The target is an HU domain-containing protein from a Candidatus Aminicenantes bacterium.

Target sequence: MAEEVNAIRAYTPRVEQGKTVEIEDVAALIAGRTTFNGGAVVNLIWELRESITFYALAGRPVHLKGLGTFSPRIDKDGVFSLNYRPDKWLKSELNVKSKFKGNVVNKDMIGQPVTEMIKRWNQEHPDDTIKIKKK

Starting minibinder: DVEEAYREYMRAADAKLAFLNQMLDAIQRAFDAGGEDDEDRLSDAELESYQSRSQSMLQRAKRARDRYRAALRREQRRQQQ

In silico complex, binder last:
Amino acid sequence: MAEEVNAIRAYTPRVEQGKTVEIEDVAALIAGRTTFNGGAVVNLIWELRESITFYALAGRPVHLKGLGTFSPRIDKDGVFSLNYRPDKWLKSELNVKSKFKGNVVNKDMIGQPVTEMIKRWNQEHPDDTIKIKKK
Amino acid sequence: DVEEAYREYMRAADAKLAFLNQMLDAIQRAFDAGGEDDEDRLSDAELESYQSRSQSMLQRAKRARDRYRAALRREQRRQQQ
Repeated sequence: MAEEVNAIRAYTPRVEQGKTVEIEDVAALIAGRTTFNGGAVVNLIWELRESITFYALAGRPVHLKGLGTFSPRIDKDGVFSLNYRPDKWLKSELNVKSKFKGNVVNKDMIGQPVTEMIKRWNQEHPDDTIKIKKK
Repeated sequence: DVEEAYREYMRAADAKLAFLNQMLDAIQRAFDAGGEDDEDRLSDAELESYQSRSQSMLQRAKRARDRYRAALRREQRRQQQ
């Protein structure tokens, strides 16, 4: 029996992930737009990795200007991990009108209430409908 | 002595991180300028300065790390008696 959560999963907007960009591609981009050569860029990235790791082992967060903050975390089982919080600038850039060029699944459902997702589910699954609950 | 070597290593790491953030800022400005012939590009002299300073900071941090690791090895031997 279909539930409200089934319609939400099916029709909530989401970003369709493209091919992963690797460090070599990032270094080539930076070298092409700056006077840094690609080898220097790779070395800079490795030094950032070392710094993040060193400070995390000391229990200290690392703020990288324009990128964000990496903080050490520990779970209930004693397993350490890193939390990443992007700087405001990155979030703002992603949301500048018309700058996003990737693919959004269910783009027509942006801003639509759950009741519209249920209606679309019921149209596409006439044998397994969801009842619309009262307000 | 382990504690003093660790504090020295922390100071060298702090200086390196500050420098890495300066380089990230310089890269961002170059991206914001966006042009191959833009006057906002890093000059050859600026690039040379960043590369030289990067090497200097790496060497300092490596020396401090090596001293700290050596101090740790000495302390571990002393505790195994």

Every structure and every effect on binding here is computed, not measured.

## Step 1: Position 31

We begin with F to L at position 31 of the binder, where the ring rests against the target's L29, I30, R33 and T34. The prediction hardly moves, so the starting design remains the current lead. Leucine touches only R33, which suggests that the ring's wider reach is dispensable.

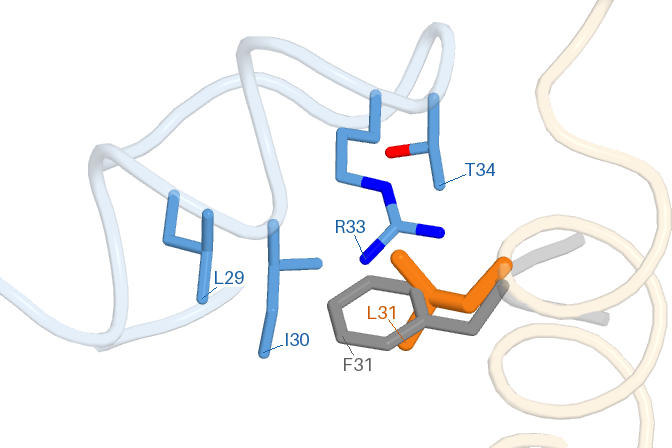
F to L at position 31, with the old side chain in gray, the new one in orange, and target residues L29, I30, R33 and T34 in blue. In every panel, a dashed line is a polar contact in that particular model; the text goes by what most predictions agree on, which may be fewer bonds.

## Step 2: Position 42

Next is L to A at position 42, a binder loop residue lying against target F36. This comes out ahead in the prediction and becomes the current lead. Alanine makes no lasting contact, but binder D44 now meets target T35, so the gain may come from how the neighboring stretch settles.

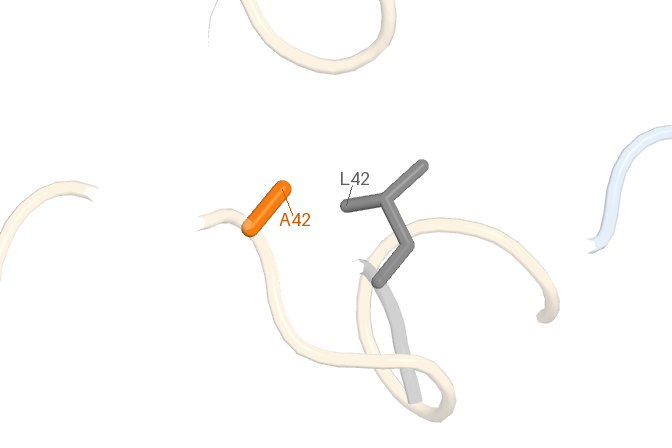
L to A at position 42, with the old binder laid onto the new pose.

## Step 3: Position 13

Now take A to S at position 13. The alanine touches target F54 and has a backbone hydrogen bond with Y55. Expected affinity is about the same, and we keep alanine. Serine preserves both interactions and also leans on Y55, apparently to little benefit.

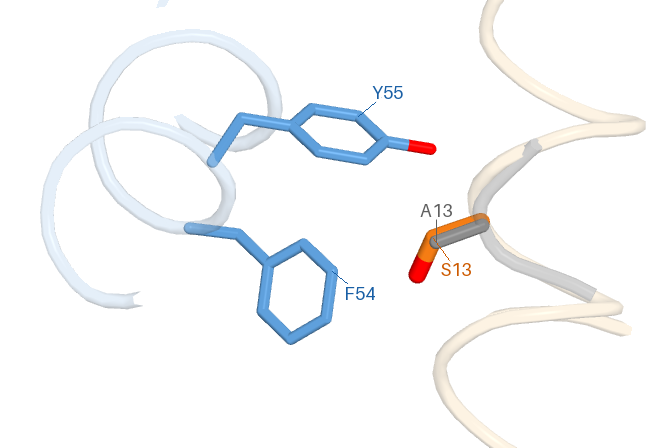
A to S at position 13, beside target F54 and Y55.

## Step 4: Position 23

With M to Y at position 23, we replace a methionine that touches target F36. The modelled interface deteriorates. Tyrosine reaches both F36 and L44 on the target, so the contacts don't explain the loss; perhaps a rigid, polar-tipped ring suits this greasy patch less than a flexible chain.

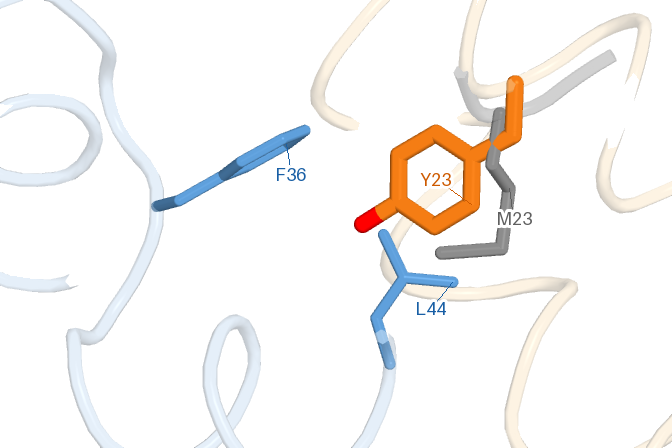
M to Y at position 23, beside target F36 and L44.

## Step 5: Position 27

The mutation I to A at position 27 shortens another neighbor of target F36. It comes out far behind in the prediction. Alanine has no steady hold on the target, and binder L20, L24 and A30 lose contacts too. The isoleucine probably helps seat this stretch of the first helix.

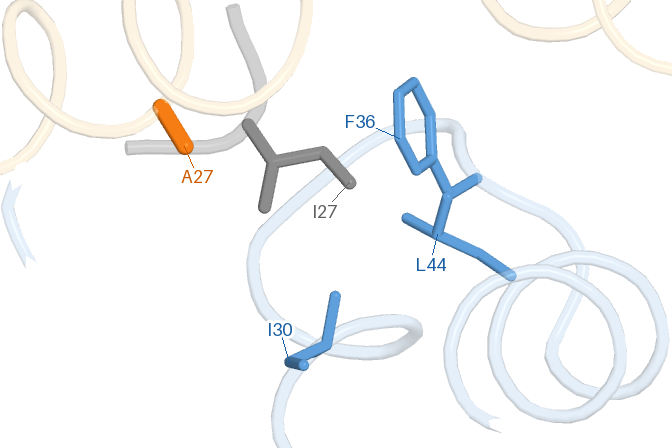
I to A at position 27, with target I30, F36 and L44.

## Step 6: Position 17

What about L to A at position 17, where leucine nestles against target Y55 and V62? This is expected to reduce affinity sharply. Alanine still touches Y55 but falls short of V62, likely leaving a hydrophobic space unfilled.

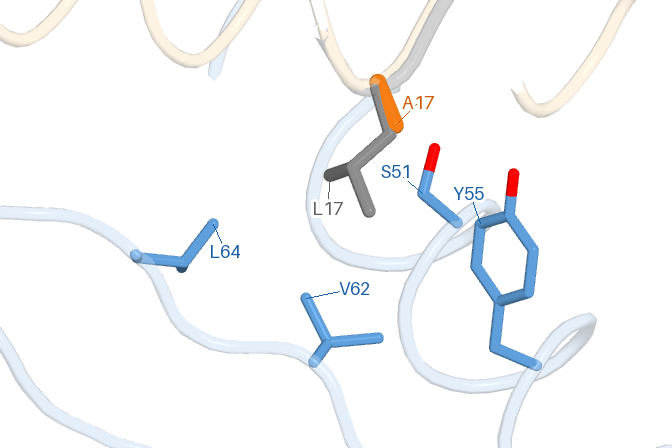
L to A at position 17, with target S51, Y55, V62 and L64.

## Step 7: Positions 31 and 51

Two mutations arrive together: F to Y at position 31 and Q to D at position 51. The phenylalanine contacts target L29, I30 and R33. The glutamine, on the binder's second helix, hydrogen-bonds to the target backbone at T35 and N37 and lies against F36 and A40.

The modelled interface deteriorates badly. Of those partners, tyrosine keeps only R33 and aspartate only F36. Aspartate is shorter and lacks glutamine's hydrogen-bond donor, a plausible cost, though this step alone cannot divide the blame.

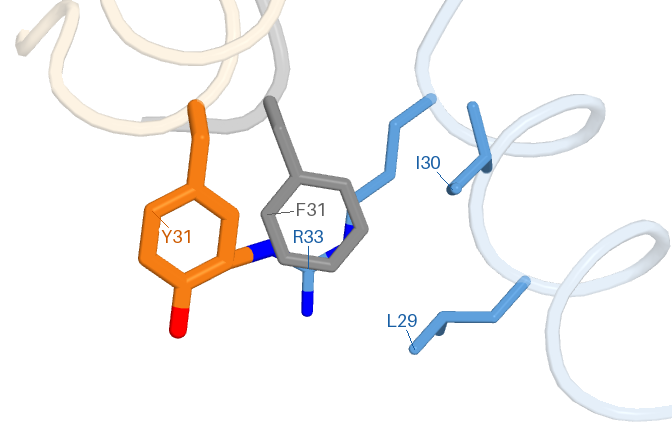
F to Y at position 31, near target L29, I30 and R33.

## Step 8: Positions 16 and 20

Here we have K to R at position 16 and L to F at position 20. The lysine forms a salt bridge with target E47, while the leucine touches target L44, E47 and L48.

In the prediction, the pair comes out behind. Arginine keeps the bridge, adds one to target E50 and hydrogen-bonds to S51, but phenylalanine retains only L48, and binder L24, A30 and F31 lose contacts. Disturbed packing may outweigh the polar gains, although neither mutation is tested alone.

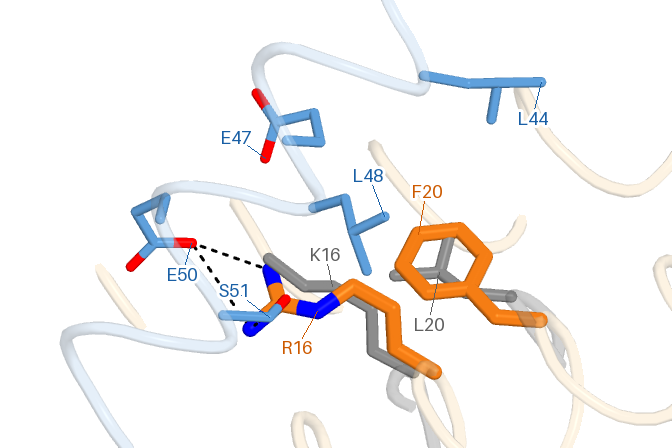
L to F at position 20 and K to R at position 16, with target L44, E47, L48, E50 and S51.

## Step 9: Positions 48 and 51

Consider E to M at position 48 with Q to L at position 51. The glutamate has no steady partner, whereas the glutamine bonds to the target backbone at T35 and N37. Together they are expected to reduce affinity. Methionine merely grazes target T35, and leucine touches only F36. The lost hydrogen bonds are a likely cause, since a leucine side chain cannot make them, but the effects aren't separated.

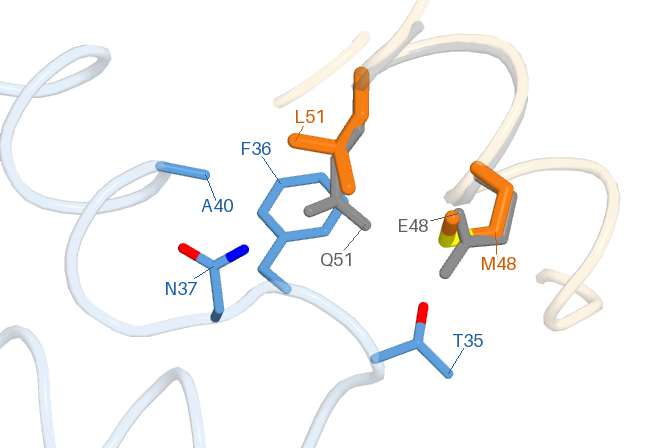
Q to L at position 51 and E to M at position 48, with target T35, F36, N37 and A40.

## Step 10: Position 48

That same unengaged glutamate now changes alone, E to H at position 48. The prediction comes out level, and the current lead stands. Histidine finds no lasting partner either, so this position seems to contribute little.

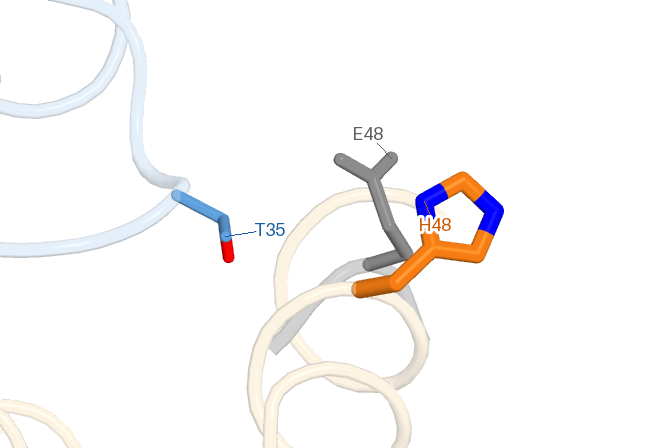
E to H at position 48, near target T35.

## Step 11: Position 31

We return to F to Y at position 31, now by itself, where the ring meets target L29, I30 and R33. It comes out behind in the prediction. Tyrosine touches R33 and T34 but gives up L29, I30 and the backbone hydrogen bond with R33. Its hydroxyl may be hard to accommodate. The setback is smaller than in step 7, suggesting that the aspartate there did additional harm.

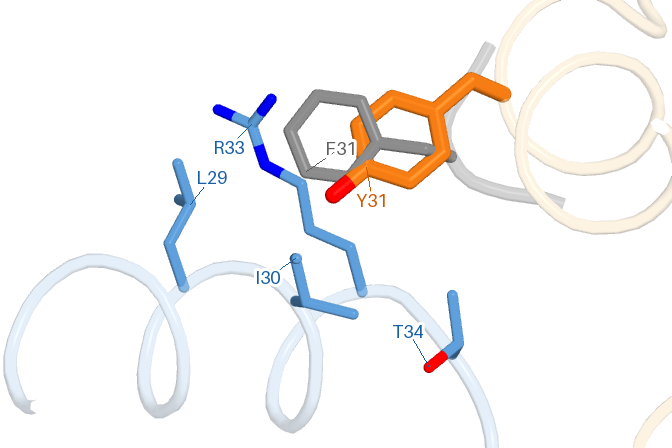
F to Y at position 31, with target L29, I30, R33 and T34.

## Step 12: Position 44

Early in the binder's second helix, D to M at position 44 replaces a residue resting on target T35. The modelled interface deteriorates. Methionine still meets T35, but binder L24, I27 and A30 lose contacts. Aspartate often stabilizes the start of a helix, so it may be helping to shape the binder.

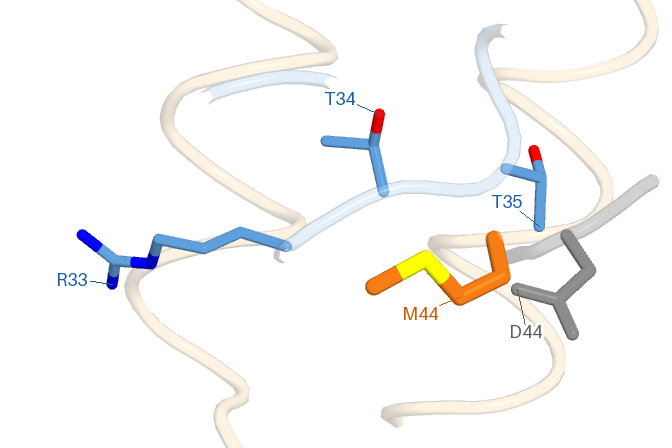
D to M at position 44, beside target R33, T34 and T35.

## Step 13: Position 31

The mutation F to L at position 31 comes around again, now in a binder carrying A42. Here the phenylalanine touches target L29, I30 and R33. The change is expected to enhance affinity, and we carry it forward.

Leucine fits against target I30, R33 and T34 and keeps the backbone hydrogen bond with R33, which it lost in step 1. Perhaps the altered loop lets it settle more closely. Notice that one mutation can fare differently in different backgrounds.

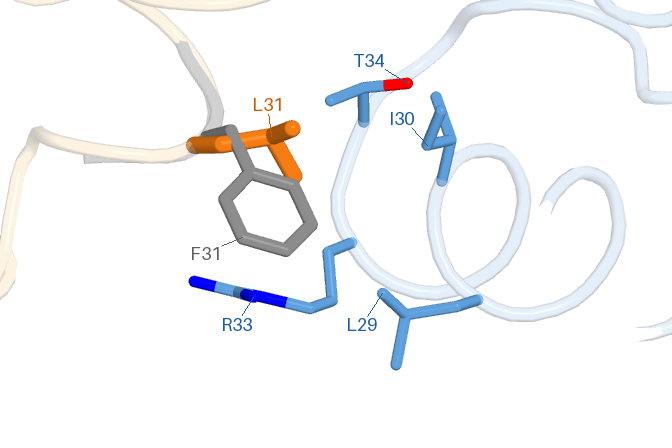
F to L at position 31, among target L29, I30, R33 and T34.

## Step 14: Position 21

With N to Q at position 21, we lengthen an amide that hydrogen-bonds to the target backbone at H63 and K65. Predicted affinity is essentially unchanged, so asparagine stays. Glutamine keeps the K65 bond and exchanges the other for packing against target L64 and K65, apparently an even trade.

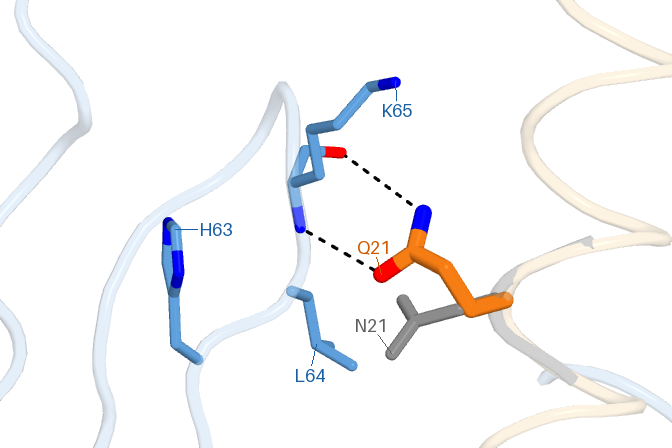
N to Q at position 21, beside target H63, L64 and K65.

## Step 15: Positions 21 and 65

Now N to E at position 21 accompanies R to N at position 65. Binder N21 holds those backbone bonds, and binder R65 forms a salt bridge with target E50. The result is far behind in the prediction. The new glutamate only brushes target H63 and L64, and the new asparagine has no steady contact. Losing a hydrogen-bond donor and losing a charge pair could each matter; we can't tell their shares.

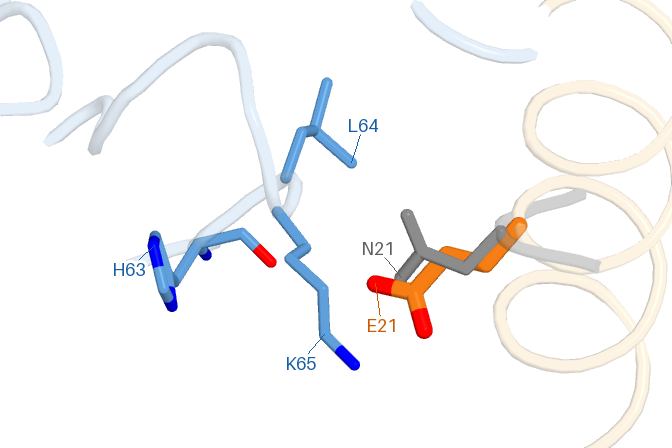
N to E at position 21, beside target H63, L64 and K65.

## Step 16: Positions 20 and 58

This step combines L to E at position 20 with L to F at position 58. The first leucine touches target L44, E47 and L48, and the second touches E47. The modelled interface improves, and both mutations join the current lead.

Glutamate still lies against target L44 and L48 and adds a hydrogen bond to S51, though it sits near the like-charged E47. Phenylalanine keeps the E47 contact. Meanwhile, binder K16 bonds to the backbone of target E47, and binder M23 reaches target L44. These gains may outweigh the repulsion, but neither mutation can claim the credit alone.

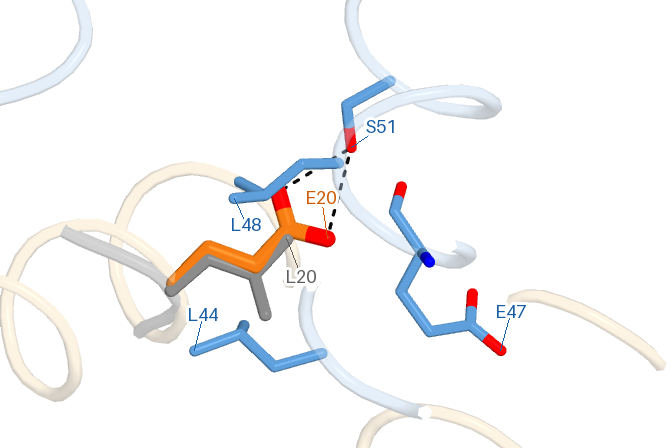
L to E at position 20, with target L44, E47, L48 and S51.

## Step 17: Position 31

Next comes L to Y at position 31, where leucine currently rests on target R33 and T34. This comes out far behind in the prediction. The binder cannot be placed reliably, so there are no new contacts to interpret, but the result agrees with tyrosine's earlier showing here.

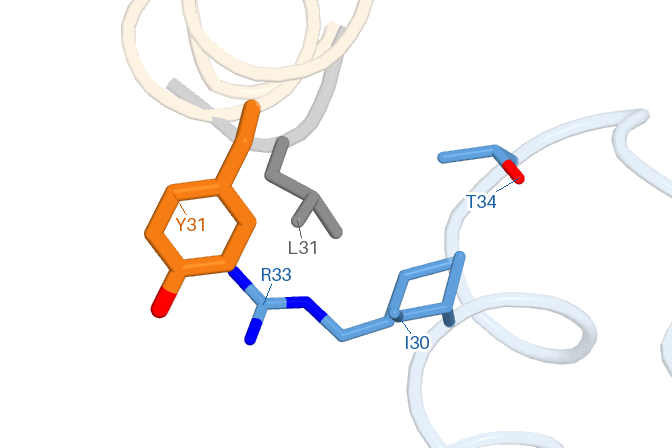
L to Y at position 31, with the variant laid onto the earlier design's pose near target I30, R33 and T34.

## Step 18: Position 9

We turn to Y to M at position 9, where the ring lies against target F54. The modelled interface neither improves nor deteriorates appreciably, and tyrosine stays. Methionine also touches F54, suggesting that this contact doesn't require an aromatic ring.

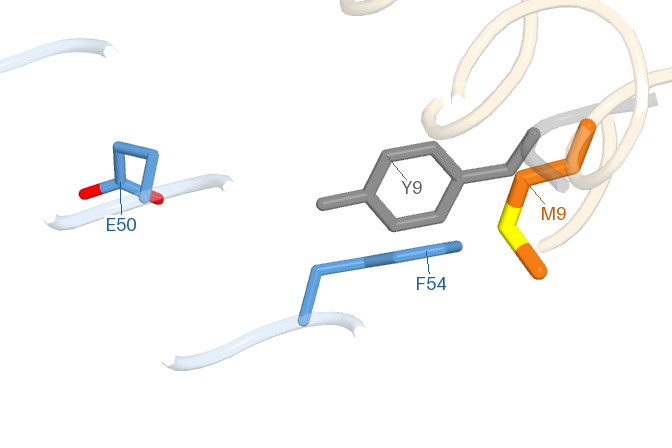
Y to M at position 9, near target E50 and F54.

## The resulting design

The best design overall carries L to E at position 20, F to L at position 31, L to A at position 42 and L to F at position 58. It comes out far ahead of the start in the prediction, with a confidently modelled interface.

Final sequence: DVEEAYREYMRAADAKLAFENQMLDAIQRALDAGGEDDEDRASDAELESYQSRSQSMFQRAKRARDRYRAALRREQRRQQQ

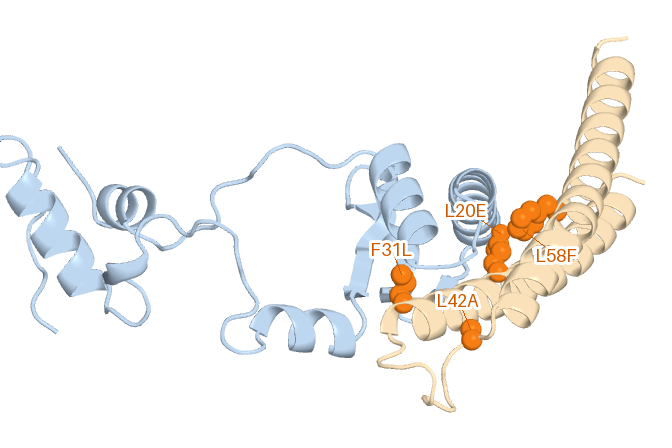
The whole final complex, with the target in pale blue, the binder in pale orange and side chains that differ from the start as orange spheres.

So what does this target want? The predictions favor a hydrophobic face on the binder's first helix, with L17 against target Y55 and V62, and I27 against target F36. Trimming either to alanine is very costly. Larger is not always better, though: the models prefer leucine at binder position 31, methionine over tyrosine at 23, and alanine over leucine at 42.

Around that face, the favored design places binder amides N21 and Q51 against the target backbone, and pairs binder K16 and R65 with target E47 and E50, respectively. It also includes binder E20, bonded to target S51, together with binder F58. Support for these choices comes mostly from paired mutations, so each is less certain. Binder positions 9, 13 and 48 tolerate the single changes tried.

The predictions argue against tyrosine at binder position 31 and methionine at 44, and, more tentatively, against side chains at 21 or 51 that cannot donate a hydrogen bond to the target's backbone.